Mutating a helical minibinder against a DUF2358 domain-containing protein

The binder covers a largely hydrophobic surface on its target, a DUF2358 domain-containing protein from Cyanobacteriota. One part is a helical stretch where leucines and a phenylalanine lie among arginines and a lysine. The other is a proline-containing loop and a neighboring patch of aromatic side chains.

Target sequence: MDILEQIRLDYERFPYDQSYHLYAEDVYFKDPLNQFRGVDRYRRMISFISHWFKDVDLQLHGIDYSSPSQIDTRWTLSWIAPVPWQPRMRIPGRSELGLGDDGKVISHIDYWDCSRLSVLKQLFAWRA

Starting binder, 69 residues: MSEEIEEILEQLEDELFPLLFQFIEEYHEMQENNPDMNFEERDEFIKERIREMEELYEILEELEALLEQ

Predicted complex (target, then binder):
Amino acid sequence: MDILEQIRLDYERFPYDQSYHLYAEDVYFKDPLNQFRGVDRYRRMISFISHWFKDVDLQLHGIDYSSPSQIDTRWTLSWIAPVPWQPRMRIPGRSELGLGDDGKVISHIDYWDCSRLSVLKQLFAWRA
Amino acid sequence: MSEEIEEILEQLEDELFPLLFQFIEEYHEMQENNPDMNFEERDEFIKERIREMEELYEILEELEALLEQ
């Protein structure tokens, strides 16, 4: 199974049974809230999502190579936030997966097509 | 002026997200320890714990409105 098919499956079953073997041990991860190194830290972030976020849906809109060493994805993540008023959260975004010489993911950078403030607005919408 | 407002917004966002995570943890701990809590007791707990976040969020909304002018 090639890497693009493996990633498609990962999105379909997100946050469960992710293909951590595709990632370098010291992978660099960055999104608007987090920045760290290490596949173990990445696993812990995914585990947090699986424990606290309800009704998680990661919808893949497109995936392709943007260069021989980079895979780009476009997606929408939605979930029910674990606060008492249970808002339905939605983040459209994209990811850049950089590949190393051995074909493993050495960097994973998420960009949101919305601001951090818009996420806060969704979270507090019941109060408006 | 708009650059200064944007910097303040980023700082407030950086304060709000940790407070949100702390609230999530405290709320779930309260539910585990007090499964019989009624609706009014729950709402009072929430109101008491989110007040600082509400104040910061209101400031964020005001600053965003200034940027839209």
């Amino acid at each position: 199974m090639d890497i693009l098919e493996q990633i498609r499956l990962d999105y379909e079953r997100f946050p469960y049974d992710q293909s951590y073997h595709l990632y370098a041990e010291d992978v660099y991860f960055k999104d608007p809230l987090n920045q760290f190194r290490g596949v173990d830290r990445y696993r812990r972030m995914i585990s947090f999502i699986s424990h606290w976020f309800k009704d998680v849906d990661l919808q893949l809109h497109g995936i392709d190579y943007s260069s021989p060493s980079q895979i780009d994805t476009r997606w929408t993540l939605s979930w029910i936030a674990p606060v008492p008023w249970q808002p339905r959260m939605r983040i459209p975004g994209r990811s850049e997966l950089g590949l190393g010489d051995d074909g493993k993911v050495i960097s994973h950078i998420d960009y949101w097509d919305c601001s951090r403030l818009s996420v806060l607005k969704q979270l507090f919408a019941w109060r408006a | 002026m708009s650059e200064e407002i944007e910097e303040i917004l980023e700082q407030l966002e950086d304060e709000l997200f940790p407070l949100l995570f702390q609230f999530i943890e405290e709320y779930h701990e309260m539910q585990e320890n007090n499964p019989d809590m009624n609706f009014e007791e729950r709402d009072e707990f929430i109101k008491e714990r989110i007040r600082e976040m509400e104040e910061l969020y209101e400031i964020l909304e005001e600053l965003e409105a200034l940027l839209e002018q």

All structures here are predicted, and every verdict on binding is computed from them rather than measured.

The binder uses two helices. On helix 1, E13 and D14 pair with target R116, while L16, F17 and L20 cover target leucines. Farther along, F23, I24 and Y27 meet the target's P82–P84 loop, and H28 rests on target W52. Helix 2 sets I46 against that loop and runs E54, Y57, L60 and E64 along target residues L117 to R127. Each candidate is built from and compared with the parent sequence, meaning the best design so far.

Predicted binding after L16F is worse than that of the parent sequence. Binder L16 lies against target L120, and with phenylalanine there the complex cannot be modelled reliably. The larger ring may fit awkwardly, but there are no new contacts to confirm this.

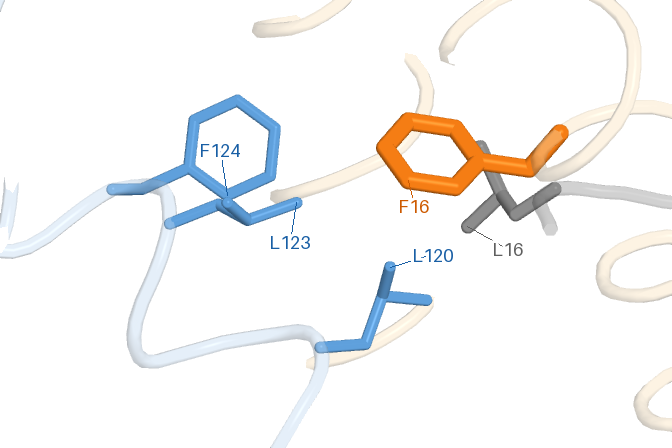
L16F near target L120, L123 and F124, with the old side chain in gray, the new one in orange and target residues in blue. In every panel, a dashed line is a polar contact in that particular model; some don't hold up in repeat predictions, and the text doesn't count them.

With E13T/E54Q/E64I, the binder is expected to hold the target less avidly. The three glutamates form salt bridges to target R116, R127 and K121, respectively, and the candidate with neutral replacements has no dependable placement. Losing so much complementary charge is a plausible cause, though no one mutation can be singled out.

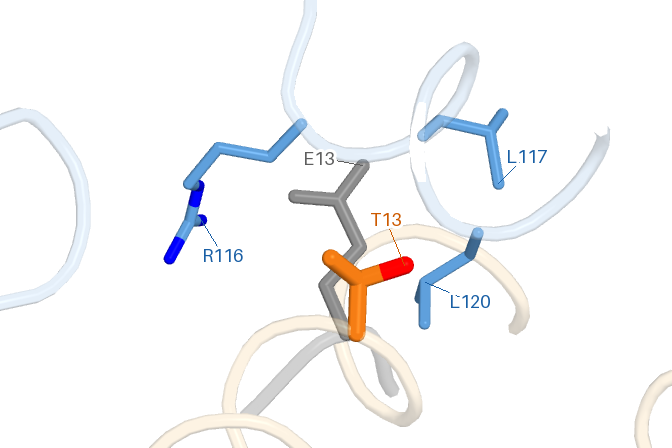
E13T beside target R116, L117 and L120.

For F17M, predicted affinity is down. Binder F17 spans target L33, R116 and L120, linking a loop to the helical stretch. The methionine candidate finds no convincing binding mode, which suggests that a flexible chain is a poor substitute for the broad, rigid ring.

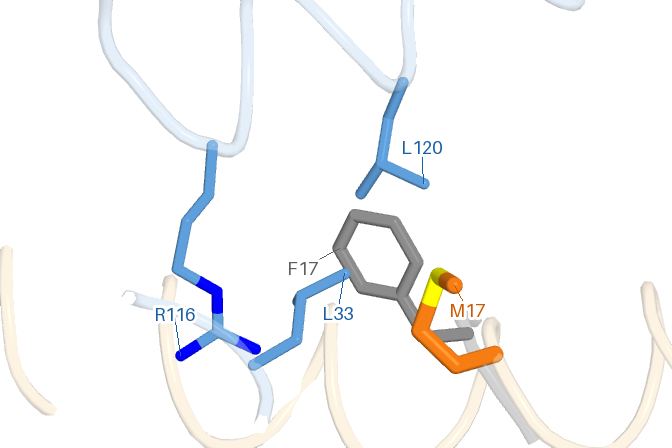
F17M with target L33, R116 and L120.

Modelled binding after E13V/E58D/L60I is better than that of the parent sequence. V13 gives up a salt bridge but still lies against target R116 and also reaches target L120, while binder E10 now pairs with the arginine. On helix 2, D58 forms a salt bridge to target R127 where E58 had no lasting contact, and I60 keeps the contact with target L117. The gain may come from adding nonpolar packing while keeping the arginines paired. All three mutations are carried forward.

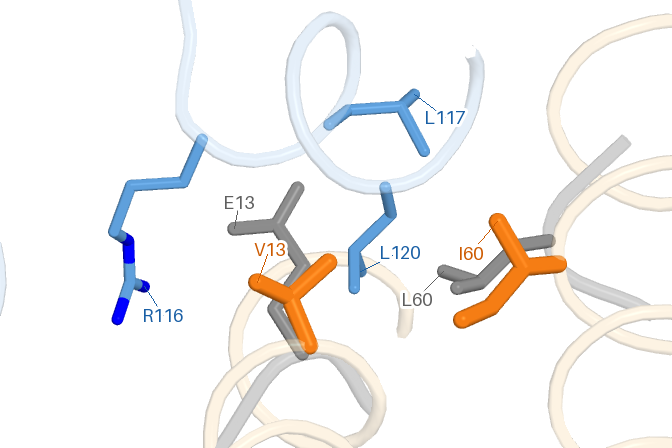
E13V and L60I opposite target R116, L117 and L120.

With E25T, the binder is predicted to bind much as before. On helix 1, E25 only grazes target W52, and threonine makes no persistent contact, so little seems to depend on this position. The parent sequence stays.

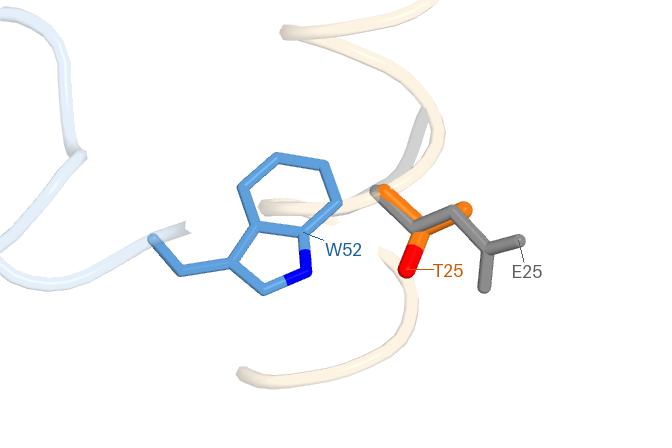
E25T near target W52.

F17M, now made in the new parent sequence, again lowers predicted affinity. This time the contacts can be read: methionine keeps target L33 but loses target R116 and L120. That supports the idea that the ring is needed to cover both parts of the site at once.

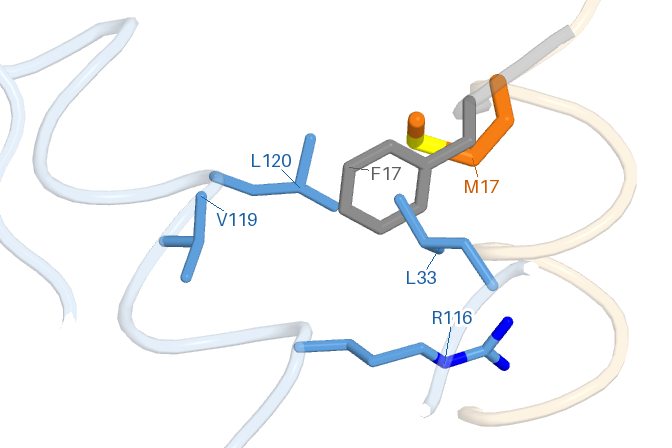
F17M among target L33, R116, V119 and L120.

Computed binding after H28N/Y57L/E64D is on par with that of the parent sequence. Like the parent's histidine, N28 touches target W52 and hydrogen bonds to the backbone of target P82, and D64 preserves the contacts with target L117 and K121. L57 keeps target F124 but trades target L120 and K121 for R127. A flat result can hide opposing effects, and this set is not carried forward.

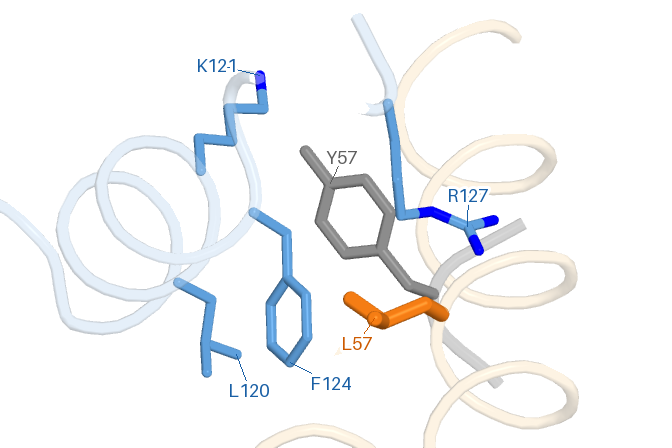
Y57L with target L120, K121, F124 and R127.

With F17I/E54P/Y57F, the binder is expected to bind far less avidly. In the parent sequence, F17 spans its three target partners, E54 leans on target R127, and Y57 covers target L120, K121 and F124. The candidate gives no trustworthy complex. Proline may distort helix 2, but the loss of the ring at 17 and the hydroxyl at 57 could contribute too.

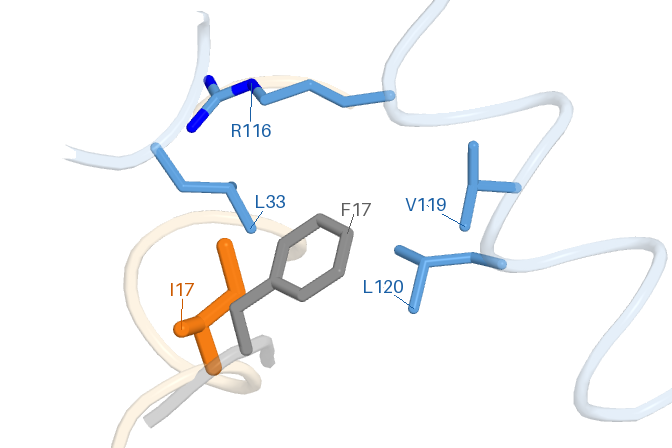
F17I among target L33, R116, V119 and L120.

For L16F/L20N/E54R, the affinity prediction goes down. F16 actually extends its reach from target L120 to L123 and F124. However, N20 only brushes target V83 and L123 where leucine sat against L123, and R54 loses the contact with target R127. A polar amide facing hydrophobic surface and a positive charge near an arginine are both likely liabilities.

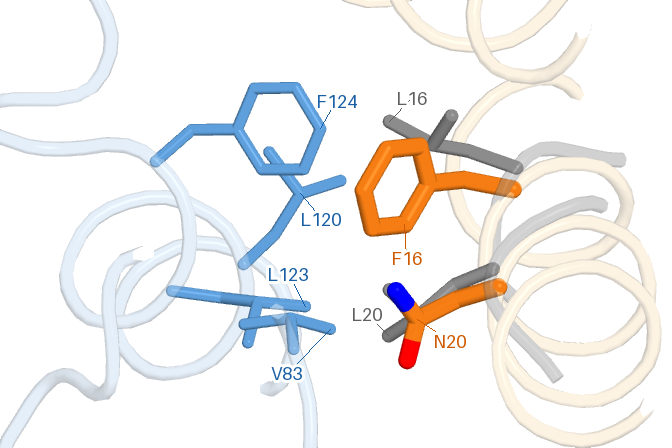
L16F and L20N facing target V83, L120, L123 and F124.

Predicted binding after H28N alone is better than that of the parent sequence. Asparagine gives up histidine's packing against target P82 but keeps the backbone hydrogen bond and the contact with target W52. Nearby, binder F21 gains target F48, Y27 gains target V83 and E29 gains target W52, although I24 loses target V83. The smaller side chain may let helix 1 settle more favorably. H28N is carried forward, and its success alone implies that Y57L/E64D offset it earlier.

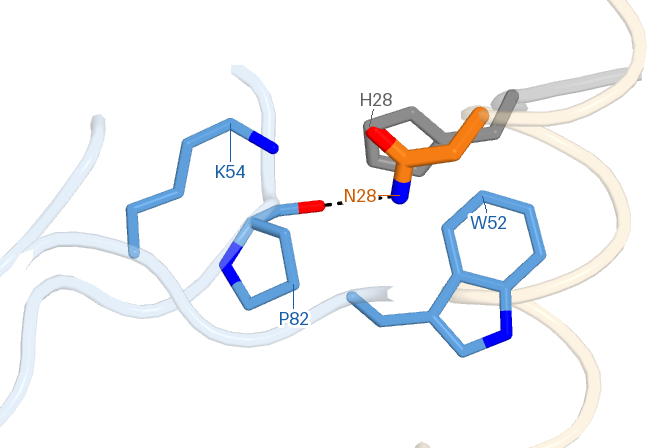
H28N with target W52, K54 and P82.

With D58Y/E61Y/E64V, modelled binding is far weaker. These helix 2 mutations remove the salt bridges from D58 to target R127 and from E64 to target K121, along with E61, which only skims target R127. No reliable arrangement emerges. As with the earlier loss of three acids, the likely explanation is that the target's basic side chains need partners.

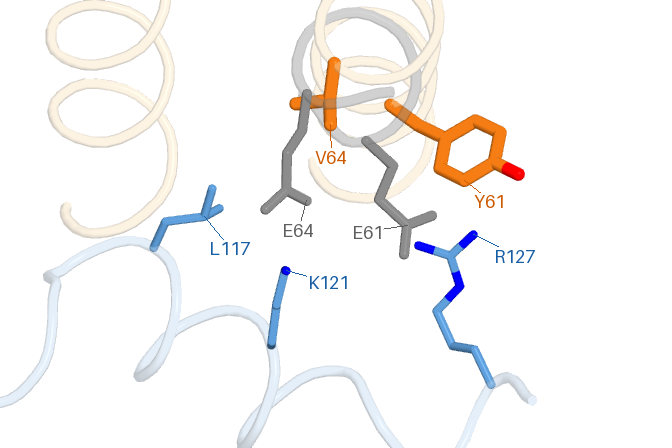
E64V and E61Y, laid onto the parent's pose, near target L117, K121 and R127.

F23L sends predicted affinity sharply down. The helix 1 phenylalanine sits on target V83 and P84, whereas leucine makes no consistent contact, and binder Y27 also loses target V83. New contacts from binder E32, I50 and E54 to target H51, W85 and R127, respectively, do not compensate. Aromatic rings pack well against proline, and leucine probably lacks the necessary reach and flat face.

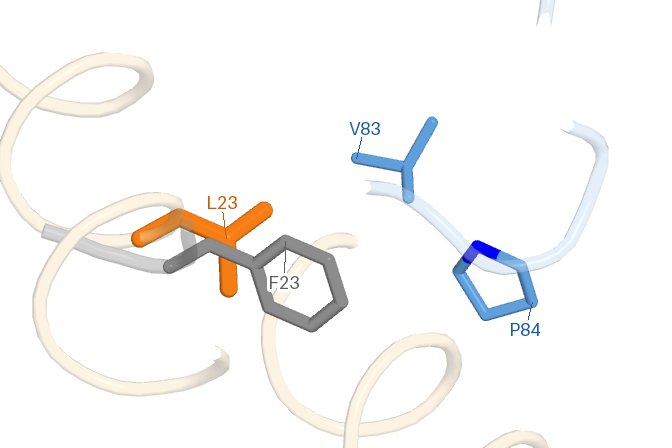
F23L beside target V83 and P84.

Computed binding after L16I/F17R/E29N is far worse than that of the parent sequence. The original residues touch target L120, the patch formed by target L33, R116, V119 and L120, and target W52, respectively. The candidate cannot be placed with confidence. Arginine at 17 is the obvious suspect, since it would bring charge among leucines and beside another arginine, but its effect is not isolated.

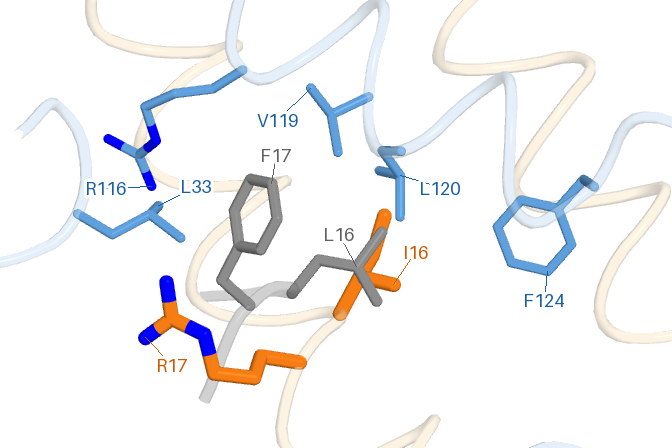
F17R and L16I with target L33, R116, V119, L120 and F124.

With I24L, the binder is predicted to hold the target far less tightly. Isoleucine on helix 1 touches both target W52 and P82, and leucine keeps only the proline. The losses spread: binder F17 parts from target V119, F21 from target F48 and F23 from target P84. Since the two side chains are isomers, shape is the likely issue, with the β-branched one helping to seat the whole helix.

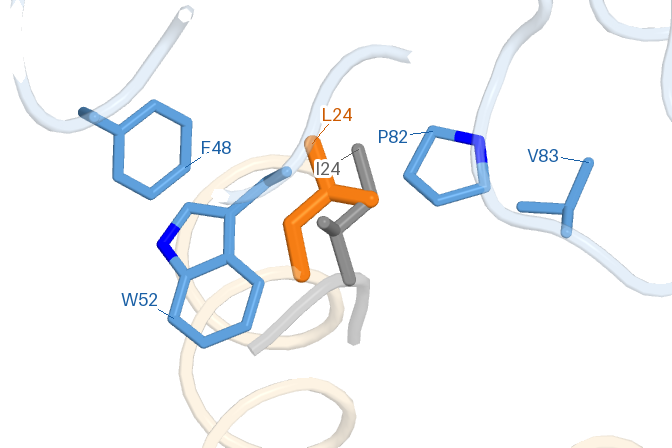
I24L among target F48, W52, P82 and V83.

For F17M/E61L/E64R, predicted affinity falls steeply. There is no dependable complex to inspect, but F17M has already been unfavorable alone. In addition, E64R puts a like charge where a salt bridge to target K121 used to be, and E61L removes an acid near target R127. Either could deepen the loss.

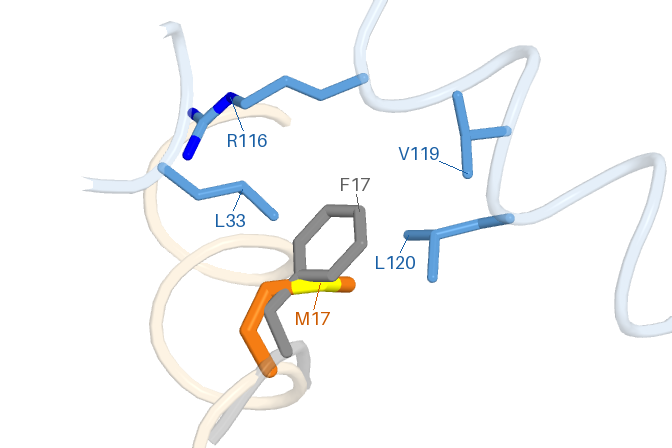
F17M, laid onto the parent's pose, with target L33, R116, V119 and L120.

Modelled binding after L16M/F21H/I60A is far worse than that of the parent sequence. M16 still meets target L120, and position 60 makes only glancing contact before and after. H21 keeps target F48 but loses target L33. Farther along helix 1, N28 loses its hydrogen bond, and Y27 and E29 part from target V83 and W52. Binder L9 and I50 do gain target L117 and W85. The more polar ring at 21 may loosen helix 1, though all three mutations could share the blame.

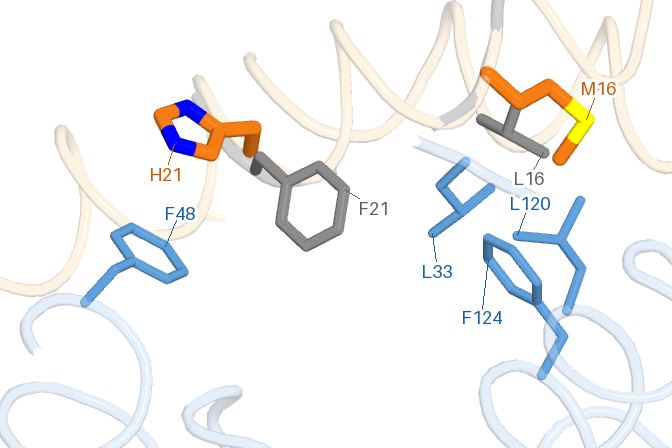
L16M and F21H near target L33, F48, L120 and F124.

With E54L, the binder is expected to bind more avidly. In the current parent sequence, this helix 2 glutamate has only marginal contact with target W126 and R127, and D58 supplies the salt bridge. Leucine nestles against target F124 and R127, and binder I50 gains target W85. An acid that no longer has a partner seems better exchanged for nonpolar surface, and the mutation is kept.

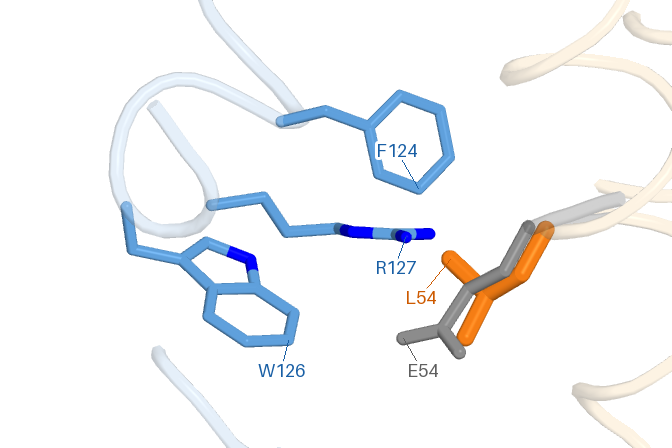
E54L with target F124, W126 and R127.

The best design overall carries E13V/H28N/E54L/E58D/L60I. Its interface is modelled with confidence, and its predicted binding is far better than that of the starting binder.

Final sequence: MSEEIEEILEQLVDELFPLLFQFIEEYNEMQENNPDMNFEERDEFIKERIREMLELYDIIEELEALLEQ

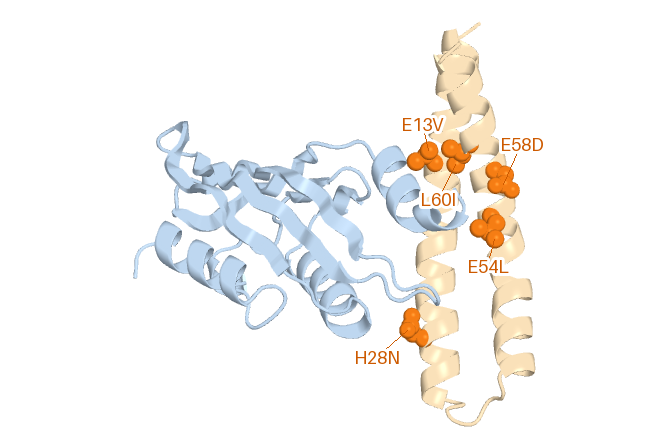
The whole final complex, with the target in pale blue, the binder in pale orange and side chains that differ from the start as orange spheres.

The predictions favor a closely fitted hydrophobic face on binder helix 1. They want phenylalanine at 17 across target L33, R116, V119 and L120, phenylalanine at 23 on target V83 and P84, and isoleucine at 24 between target W52 and P82. Leucine is preferred to phenylalanine at 16, and asparagine to histidine at 28, where it hydrogen bonds to the target loop. Binder V13, L20 and F21 also appear to suit this face, although that evidence comes from combined mutations.

Around this core, the predictions favor acids that meet the target's basic residues: E10 and D14 for target R116, D58 for target R127 and E64 for target K121. With those pairs in place, leucine at binder position 54 adds packing on target F124 alongside binder Y57. They argue against removing several of these acids together, putting polar or positive side chains on the hydrophobic face, and probably introducing proline into helix 2. Even conservative hydrophobic swaps deserve caution, since F23L and I24L each carry a large predicted cost.